# Interface mutations in a minibinder against a HIT family protein

Target, a HIT family protein from a Candidatus Parcubacteria bacterium: MNQNDNNKETHDQDNIEANCLFCKVLRSETPSTKVYEDDETLAFLNIFPHTRGHMLIIPKNHHENIYSTPVETWCRMNITAQKITIAMKNALSADGVNLLMNNESSAGQVIFHTHIHIIPRYNDFTEEKYTYAENETDELAKELKEVL

Starting minibinder, 94 residues: GASEEAIELIRELLEDMRNAGDEDEFLEAMEELIDILKEYANSKRMQLYIDVYEALAQLYALGKKGSKGNDFIESLYEATEEELKNSPAFAALR

Folding the sequences together gives this model.
């Protein structure tokens, strides 16, 4: 019985999670500004935001995209997405909010750990690229946490 | 000086990534960029960008590629260069 080479599935999963950027965020191995966390999900600020407050919601268990996400995990992500969307209105006075998910590279997915974008929109900011000032993300997280 | 040479090499590698003729050329340039950035990683923000480049390199090596001209990737290039300009090693070049 040869077991060295027959454990490919476990080896591949370990490599995927060890090198997944969002798994590193979950393990606090890479810098992030976390805004909301429960037993199954994490919400944190996008590092290249379209608008002030642009957020990502991820499951704590690694799933590549919507096709491989268990329905229970999908439901938990959307419960968090609703909480974050309401916080965008209450803390950031967003005039509107986009919820967006990219599945596969043709649709713009770059990090293959499933995530929902929550993008607050402001009538006086119509661009698609926002740059945070130094320390602004800490202040923003504080504002959002006050209504979550 | 040495800082100028490092910045110019990084800019050349970013341009090589933009102009790569295939995914192998893209990956090779990115791996070389990662090595150089690690020599000059002096902030948490630069370490974050290095982590992003490493995640992309792994995806390309596994054949789960993204687009070379993707807006996310271009934002990463711009952020990398800006963080280098804010570094003490490169402040005199601004």
């Amino acid at each position: 019985m040869n077991q060295n080479d027959n454990n490919k599935e476990t080896h591949d999963q370990d490599n995927i999670e060890a090198n997944c950027l969002f798994c590193k965020v979950l393990r606090s191995e890479t810098p992030s500004t976390k805004v909301y966390e429960d037993d199954e999900t994490l919400a944190f600020l996008n590092i290249f935001p379209h608008t002030r407050g642009h957020m990502l919601i991820i499951p704590k268990n690694h799933h590549e995209n919507i096709y491989s996400t268990p329905v229970e995990t999908w439901c938990r992500m959307n419960i968090t997405a609703q909480k974050i969307t309401i916080a965008m209105k209450n803390a950031l006075s967003a005039d509107g909010v986009n919820l967006l998910m990219n599945n596969e590279s043709s649709a713009g997915q770059v990090i293959f750990h499933t995530h929902i974008h929550i993008i607050p929109r402001y009538n006086d900011f119509t661009e698609e690229k926002y740059t945070y000032a130094e320390n602004e993300t800490d202040e923003l997280a504080k504002e959002l946490k006050e209504v979550l | 000086g040495a800082s100028e040479e490092a910045i110019e090499l990084i800019r050349e590698l970013l341009e090589d990534m933009r102009n790569a003729g295939d995914e192998d050329e893209f990956l090779e340039a990115m791996e070389e960029l990662i090595d150089i950035l690690k020599e000059y990683a002096n902030s948490k923000r630069m370490q974050l960008y290095i982590d992003v480049y490493e995640a992309l390199a792994q995806l390309y090596a596994l054949g789960k590629k993204g687009s070379k001209g993707n807006d996310f990737i271009e934002s990463l290039y711009e952020a990398t260069e800006e963080e280098l300009k804010n570094s003490p090693a490169f402040a005199a070049l601004r």

The site comprised a helical stretch of the target (Asn19, Leu21, Lys24) and several loops, including hydrophobic Pro31, Ile47, Phe48, Val110 and Phe112. The binder engaged it mainly through helices 3 and 4 and their connecting loop. All structures and binding changes were computed, and none was checked experimentally. Each step mutated the reference, meaning the best design up to that point.

## Step 1: F72Q/E78S

F72Q/E78S was predicted to be severely damaging. In binder helix 4, Phe72 had rested against target Phe48 and Val110, and Glu78 had formed a salt bridge with target Lys129. The variant could not be placed reliably, possibly because it gave up both an aromatic ring and a charge. The starting design remained the reference.

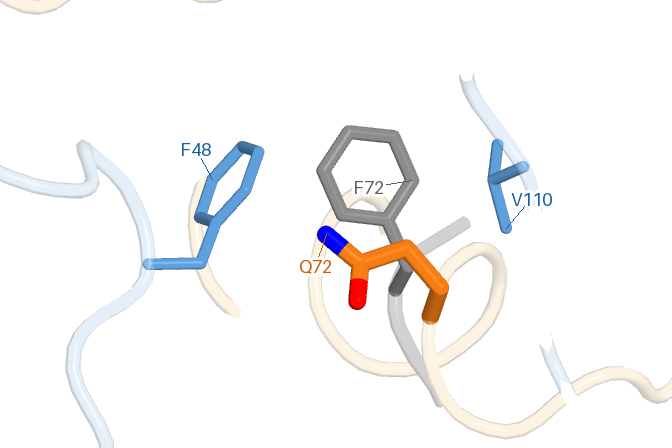
F72Q beside target Phe48 and Val110, with the old side chain gray, the new one orange and target residues blue. Throughout, dashed lines are the polar contacts of just the one model drawn; only those that persist from model to model count as bonds in the text.

## Step 2: L59Y/K64R

With L59Y/K64R, predicted affinity rose sharply. Binder Leu59, in helix 3, had touched target Phe112; tyrosine kept that contact, reached target Ile111 and hydrogen-bonded to the Phe112 backbone. In the binder loop, Arg64 preserved the lysine's salt bridge to target Glu64 and also lay against Phe112. Both side chains combine a flat surface with polar groups, which probably suited this loop. The pair was carried forward.

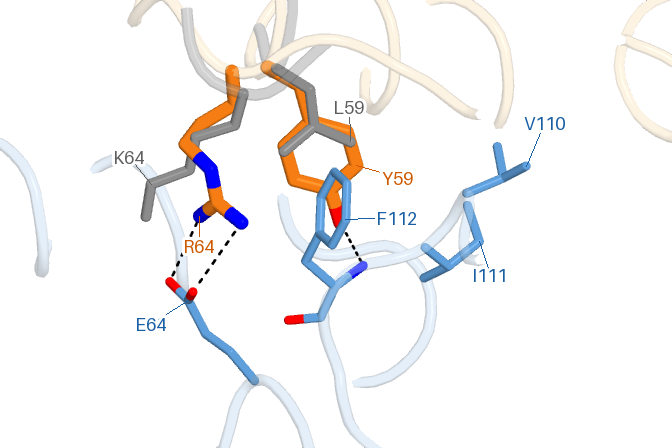
L59Y/K64R with target Glu64, Val110, Ile111 and Phe112.

## Step 3: R45S/L56F/Q58E

Predicted binding was greatly reduced by R45S/L56F/Q58E, all in helix 3. Binder position 45 had no stable target contact either way. Phe56 met target Val110 more fully than leucine had, and Glu58 stayed against target Asn19. These contacts did not explain the loss, and the mutations were discarded.

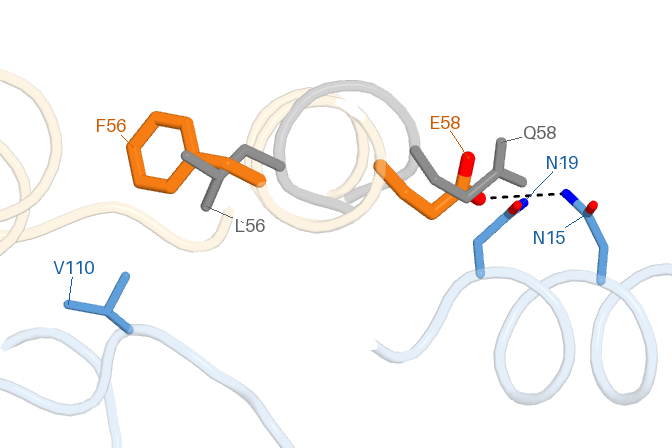
Q58E and L56F near target Asn15, Asn19 and Val110.

## Step 4: K44L/L56E/L76F

K44L/L56E/L76F made the modelled interface deteriorate severely, leaving no dependable binding mode. Binder Lys44 and Leu56 had only grazed target Pro31 and Val110, respectively, while Leu76 had sat against target Phe48. A charge in hydrophobic surroundings at 56, or crowding at 76, may have been responsible. The reference was retained.

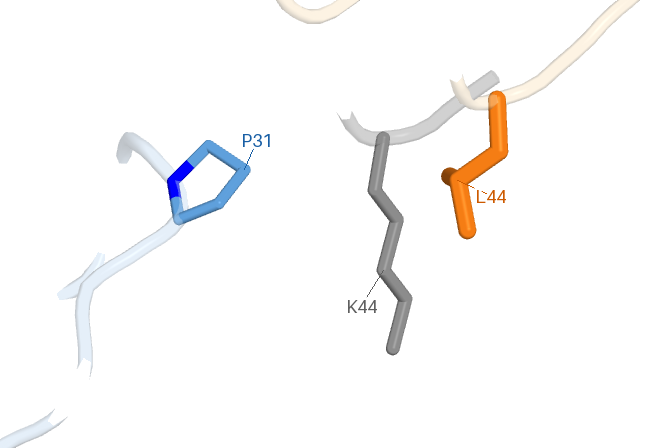
K44L near target Pro31, with the variant overlaid on the earlier design's pose.

## Step 5: L48Y/R64H

Predicted affinity fell with L48Y/R64H. Binder Tyr48, in helix 3, added target Leu21 and Thr30 to the leucine's contacts with Pro31 and Ile47. Elsewhere, binder Gln58 gained a hydrogen bond to target Asn19, and binder Phe72 reached target Ile111. However, the shorter, largely neutral His64 kept target Phe112 but lost the salt bridge to target Glu64, which may have outweighed these gains. Neither mutation was kept.

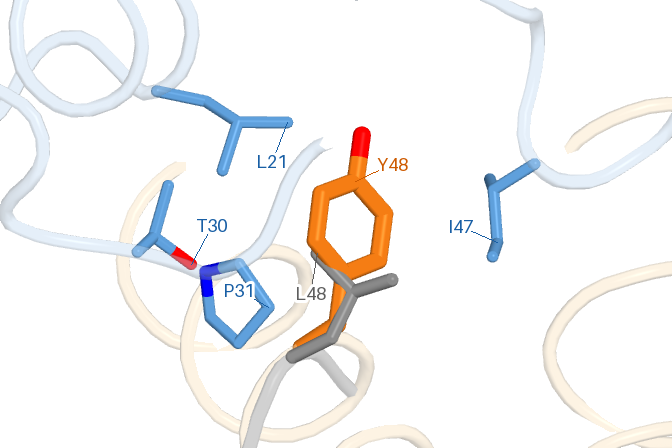
L48Y among target Leu21, Thr30, Pro31 and Ile47.

## Step 6: D51E/L76A/E78F

D51E/L76A/E78F was predicted to be highly damaging and was dropped. Binder Asp51 had hydrogen-bonded to target Thr30, Leu76 had covered target Phe48, and Glu78 had paired with target Lys129. Lengthening the first, truncating the second and removing the third's charge plausibly disturbed all these interactions, but the variant's placement was too uncertain to tell.

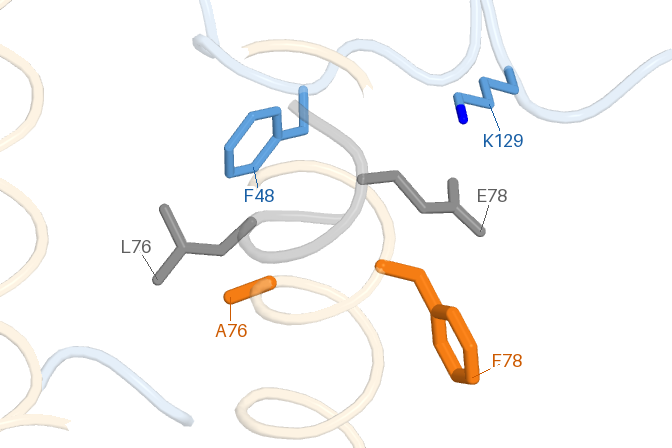
E78F and L76A near target Phe48 and Lys129, with the variant superposed on the earlier design's pose.

## Step 7: S3A/Q58N/K68R

S3A/Q58N/K68R improved predicted binding. Binder positions 3 (helix 1) and 68 (loop) had no persistent target contact before or after. Asn58 retained the glutamine's contact with target Asn19 using a shorter amide, and binder Asn70 gained a hydrogen bond to the backbone of target Gly108. The loop may have settled differently, although no single mutation could be credited. This variant became the reference.

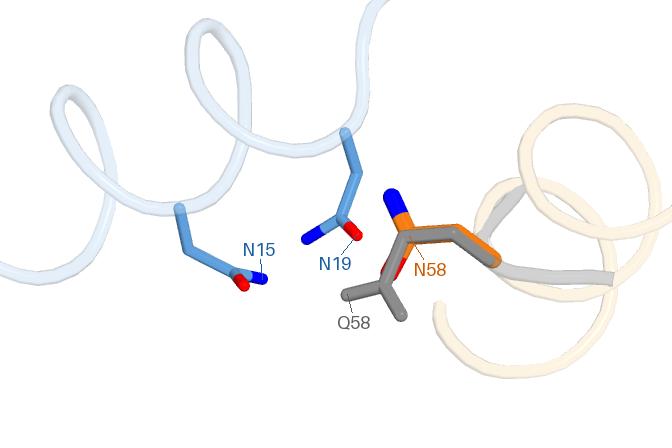
Q58N beside target Asn15 and Asn19.

## Step 8: N58G/A79K

After N58G/A79K, the modelled interface deteriorated. Binder Gly58 lost the contact with target Asn19, and the bond from binder Asn70 to target Gly108 disappeared. Lys79, in helix 4, kept the alanine's contact with target Phe48 and added a hydrogen bond to target Thr131, apparently without compensating. Glycine may also have loosened helix 3. The reference stood.

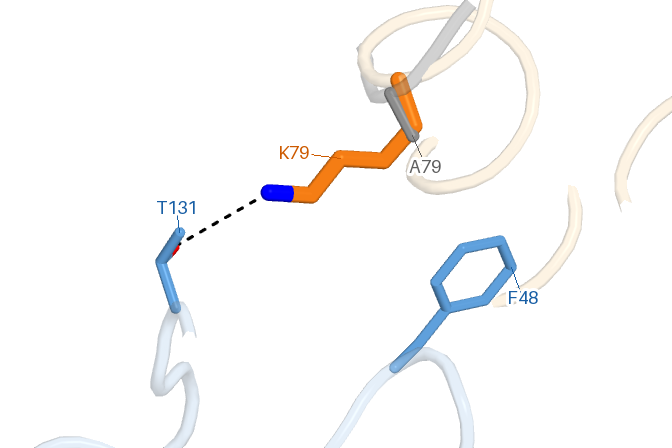
A79K with target Phe48 and Thr131.

## Step 9: E15D/Y59N

E15D/Y59N lowered predicted affinity. Binder position 15, in helix 1, made no lasting target contact in either form. Asn59 still touched target Phe112, but lost Ile111 and hydrogen-bonded to the backbone of target Val110 instead of Phe112. A small amide therefore seemed a poor substitute for the tyrosine ring, and the pair was rejected.

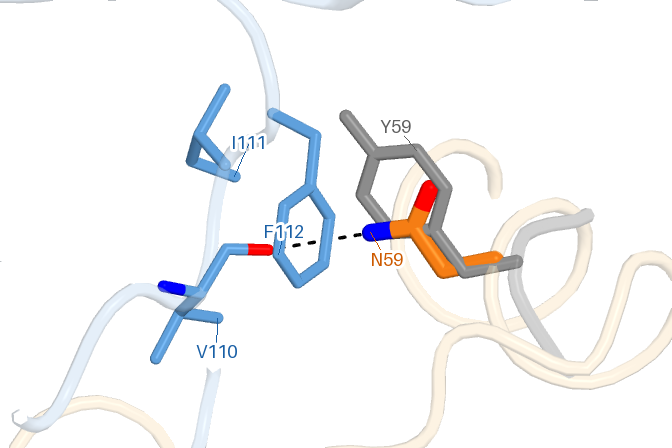
Y59N against target Val110, Ile111 and Phe112.

## Step 10: L48F/V52Q/Y59K

For L48F/V52Q/Y59K, predicted binding was drastically reduced, and no reliable complex emerged. Along binder helix 3, Leu48 had contacted target Pro31 and Ile47, Val52 target Leu21, and Tyr59 target Ile111 and Phe112. Introducing polar glutamine and charged lysine into this hydrophobic face was a likely cause. Nothing was carried forward.

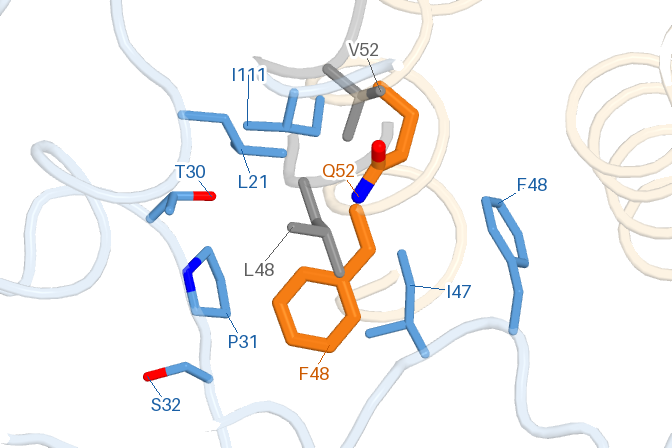
L48F and V52Q amid target Leu21, Thr30, Pro31, Ile47, Phe48 and Ile111.

## Step 11: G66I/F72Y

G66I/F72Y was predicted to be advantageous. Gly66 in the binder loop had merely brushed target Ser105, whereas isoleucine nestled against target Val110 and Phe112. Binder Tyr72 kept target Phe48 and Val110 and added Ile111, retaining the ring that glutamine had lacked in step 1. Broader hydrophobic coverage probably outweighed the loss of binder Asn70's bond to target Gly108. Both mutations entered the reference.

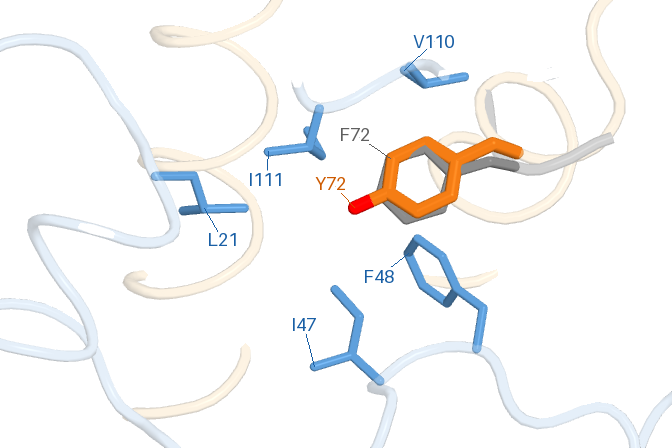
F72Y with target Leu21, Ile47, Phe48, Val110 and Ile111.

## Step 12: L48F/R64F/N70S

L48F/R64F/N70S caused predicted affinity to fall. Binder Phe48, like tyrosine earlier, extended to target Leu21 and Thr30, and binder Asp51 gained a salt bridge to target Lys24. Binder position 70 remained marginal, near target Val110. Phe64 kept target Phe112 but could not pair with target Glu64. The parallel with step 5 suggested that this charge mattered, though both steps also enlarged binder residue 48. The reference was unchanged.

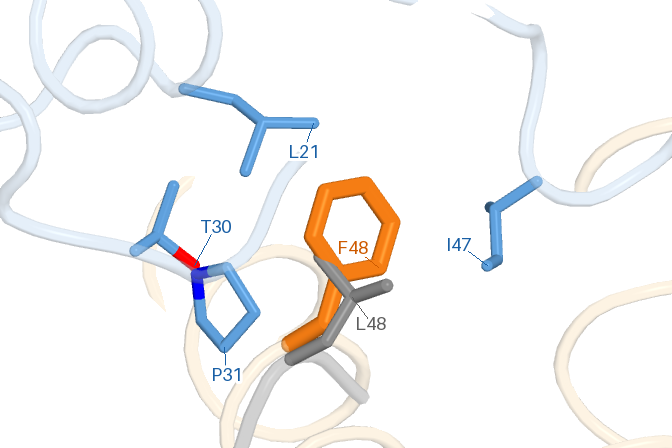
L48F among target Leu21, Thr30, Pro31 and Ile47.

## Step 13: A55W/L76Y

With A55W/L76Y, the modelled interface deteriorated drastically. Binder Ala55, in helix 3, had lain lightly against target Asn19 and Leu21, and Leu76 against target Phe48. The variant had no well-defined position on the target, perhaps because the large rings could not be accommodated. It was set aside.

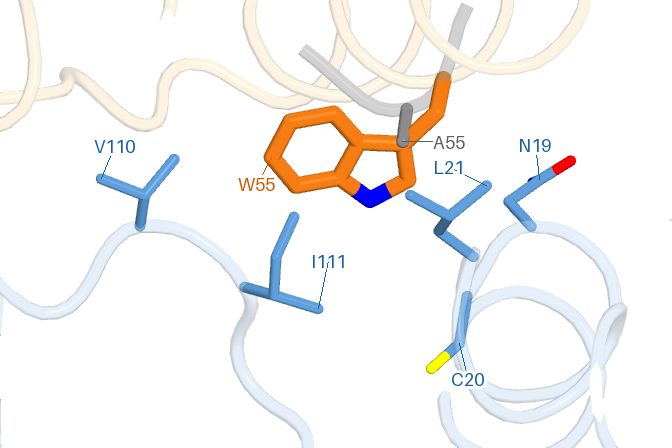
A55W near target Asn19, Cys20, Leu21, Val110 and Ile111.

## Step 14: R45N/L56P

R45N/L56P was predicted to be strongly damaging. Binder Arg45 had only skimmed target Tyr132 and Ala133, and Leu56 target Val110, yet the variant could not be positioned with confidence. Proline probably disrupted helix 3, which carried much of the interface. Neither mutation was adopted.

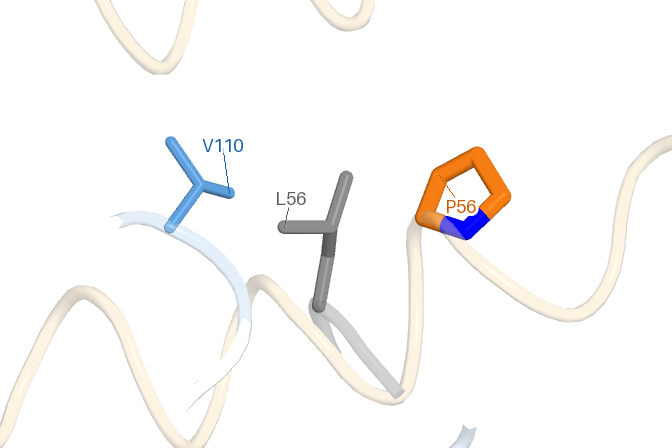
L56P near target Val110, with the variant laid over the earlier design's pose.

## Step 15: K44L/Y49W

K44L/Y49W left predicted binding essentially unchanged. In helix 3, binder Leu44 met target Pro31 more closely, and Trp49 added target Ile47 to the tyrosine's contact with Phe48. Binder Ile66 lost target Val110 and binder Ala79 lost target Phe48, so gains and losses may have cancelled. This tolerance suggested that K44L was not the main problem in step 4. The reference was kept.

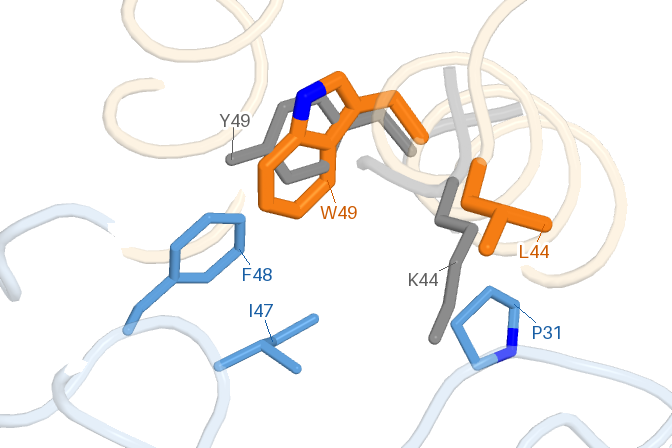
Y49W and K44L with target Pro31, Ile47 and Phe48.

## Final design

The best design, from step 11, carried S3A/Q58N/L59Y/K64R/G66I/K68R/F72Y. Its interface was confidently modelled, and its predicted binding far exceeded that of the start.

Final sequence: GAAEEAIELIRELLEDMRNAGDEDEFLEAMEELIDILKEYANSKRMQLYIDVYEALANYYALGRKISRGNDYIESLYEATEEELKNSPAFAALR

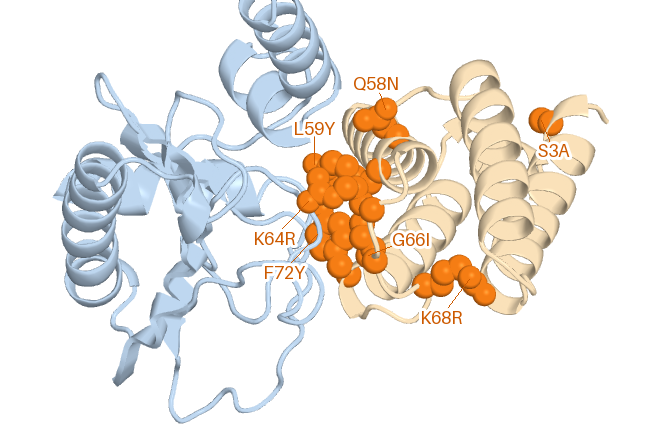
The final complex, with the target pale blue, the binder pale orange and side chains differing from the start as orange spheres.

## What the predictions favored

The predictions favored hydrophobic coverage of two target patches. Around target Leu21, Pro31, Ile47 and Phe48, the binder used Leu48, Val52, Leu76, Ala79 and an aromatic residue at 49. Target Val110, Ile111 and Phe112 were best served by binder Tyr59, with its backbone hydrogen bond, and Ile66, while Tyr72 spanned both patches.

At the polar margins, the preferred design paired binder Arg64 with target Glu64, Glu54 with target Lys24, and Glu78 with target Lys129. Binder Asp51 hydrogen-bonded to target Thr30, and the neutral amide of Asn58 faced target Asn19.

The predictions disfavored variants that replaced binder Leu56 or Leu76, removed the charge at 64 or 78, put non-aromatic polar residues at 52, 59 or 72, enlarged 48 or 55, or introduced glycine or proline into helix 3. Because mutations were made in groups, these position-level preferences remained inferences, and additional contacts alone did not guarantee better predicted binding.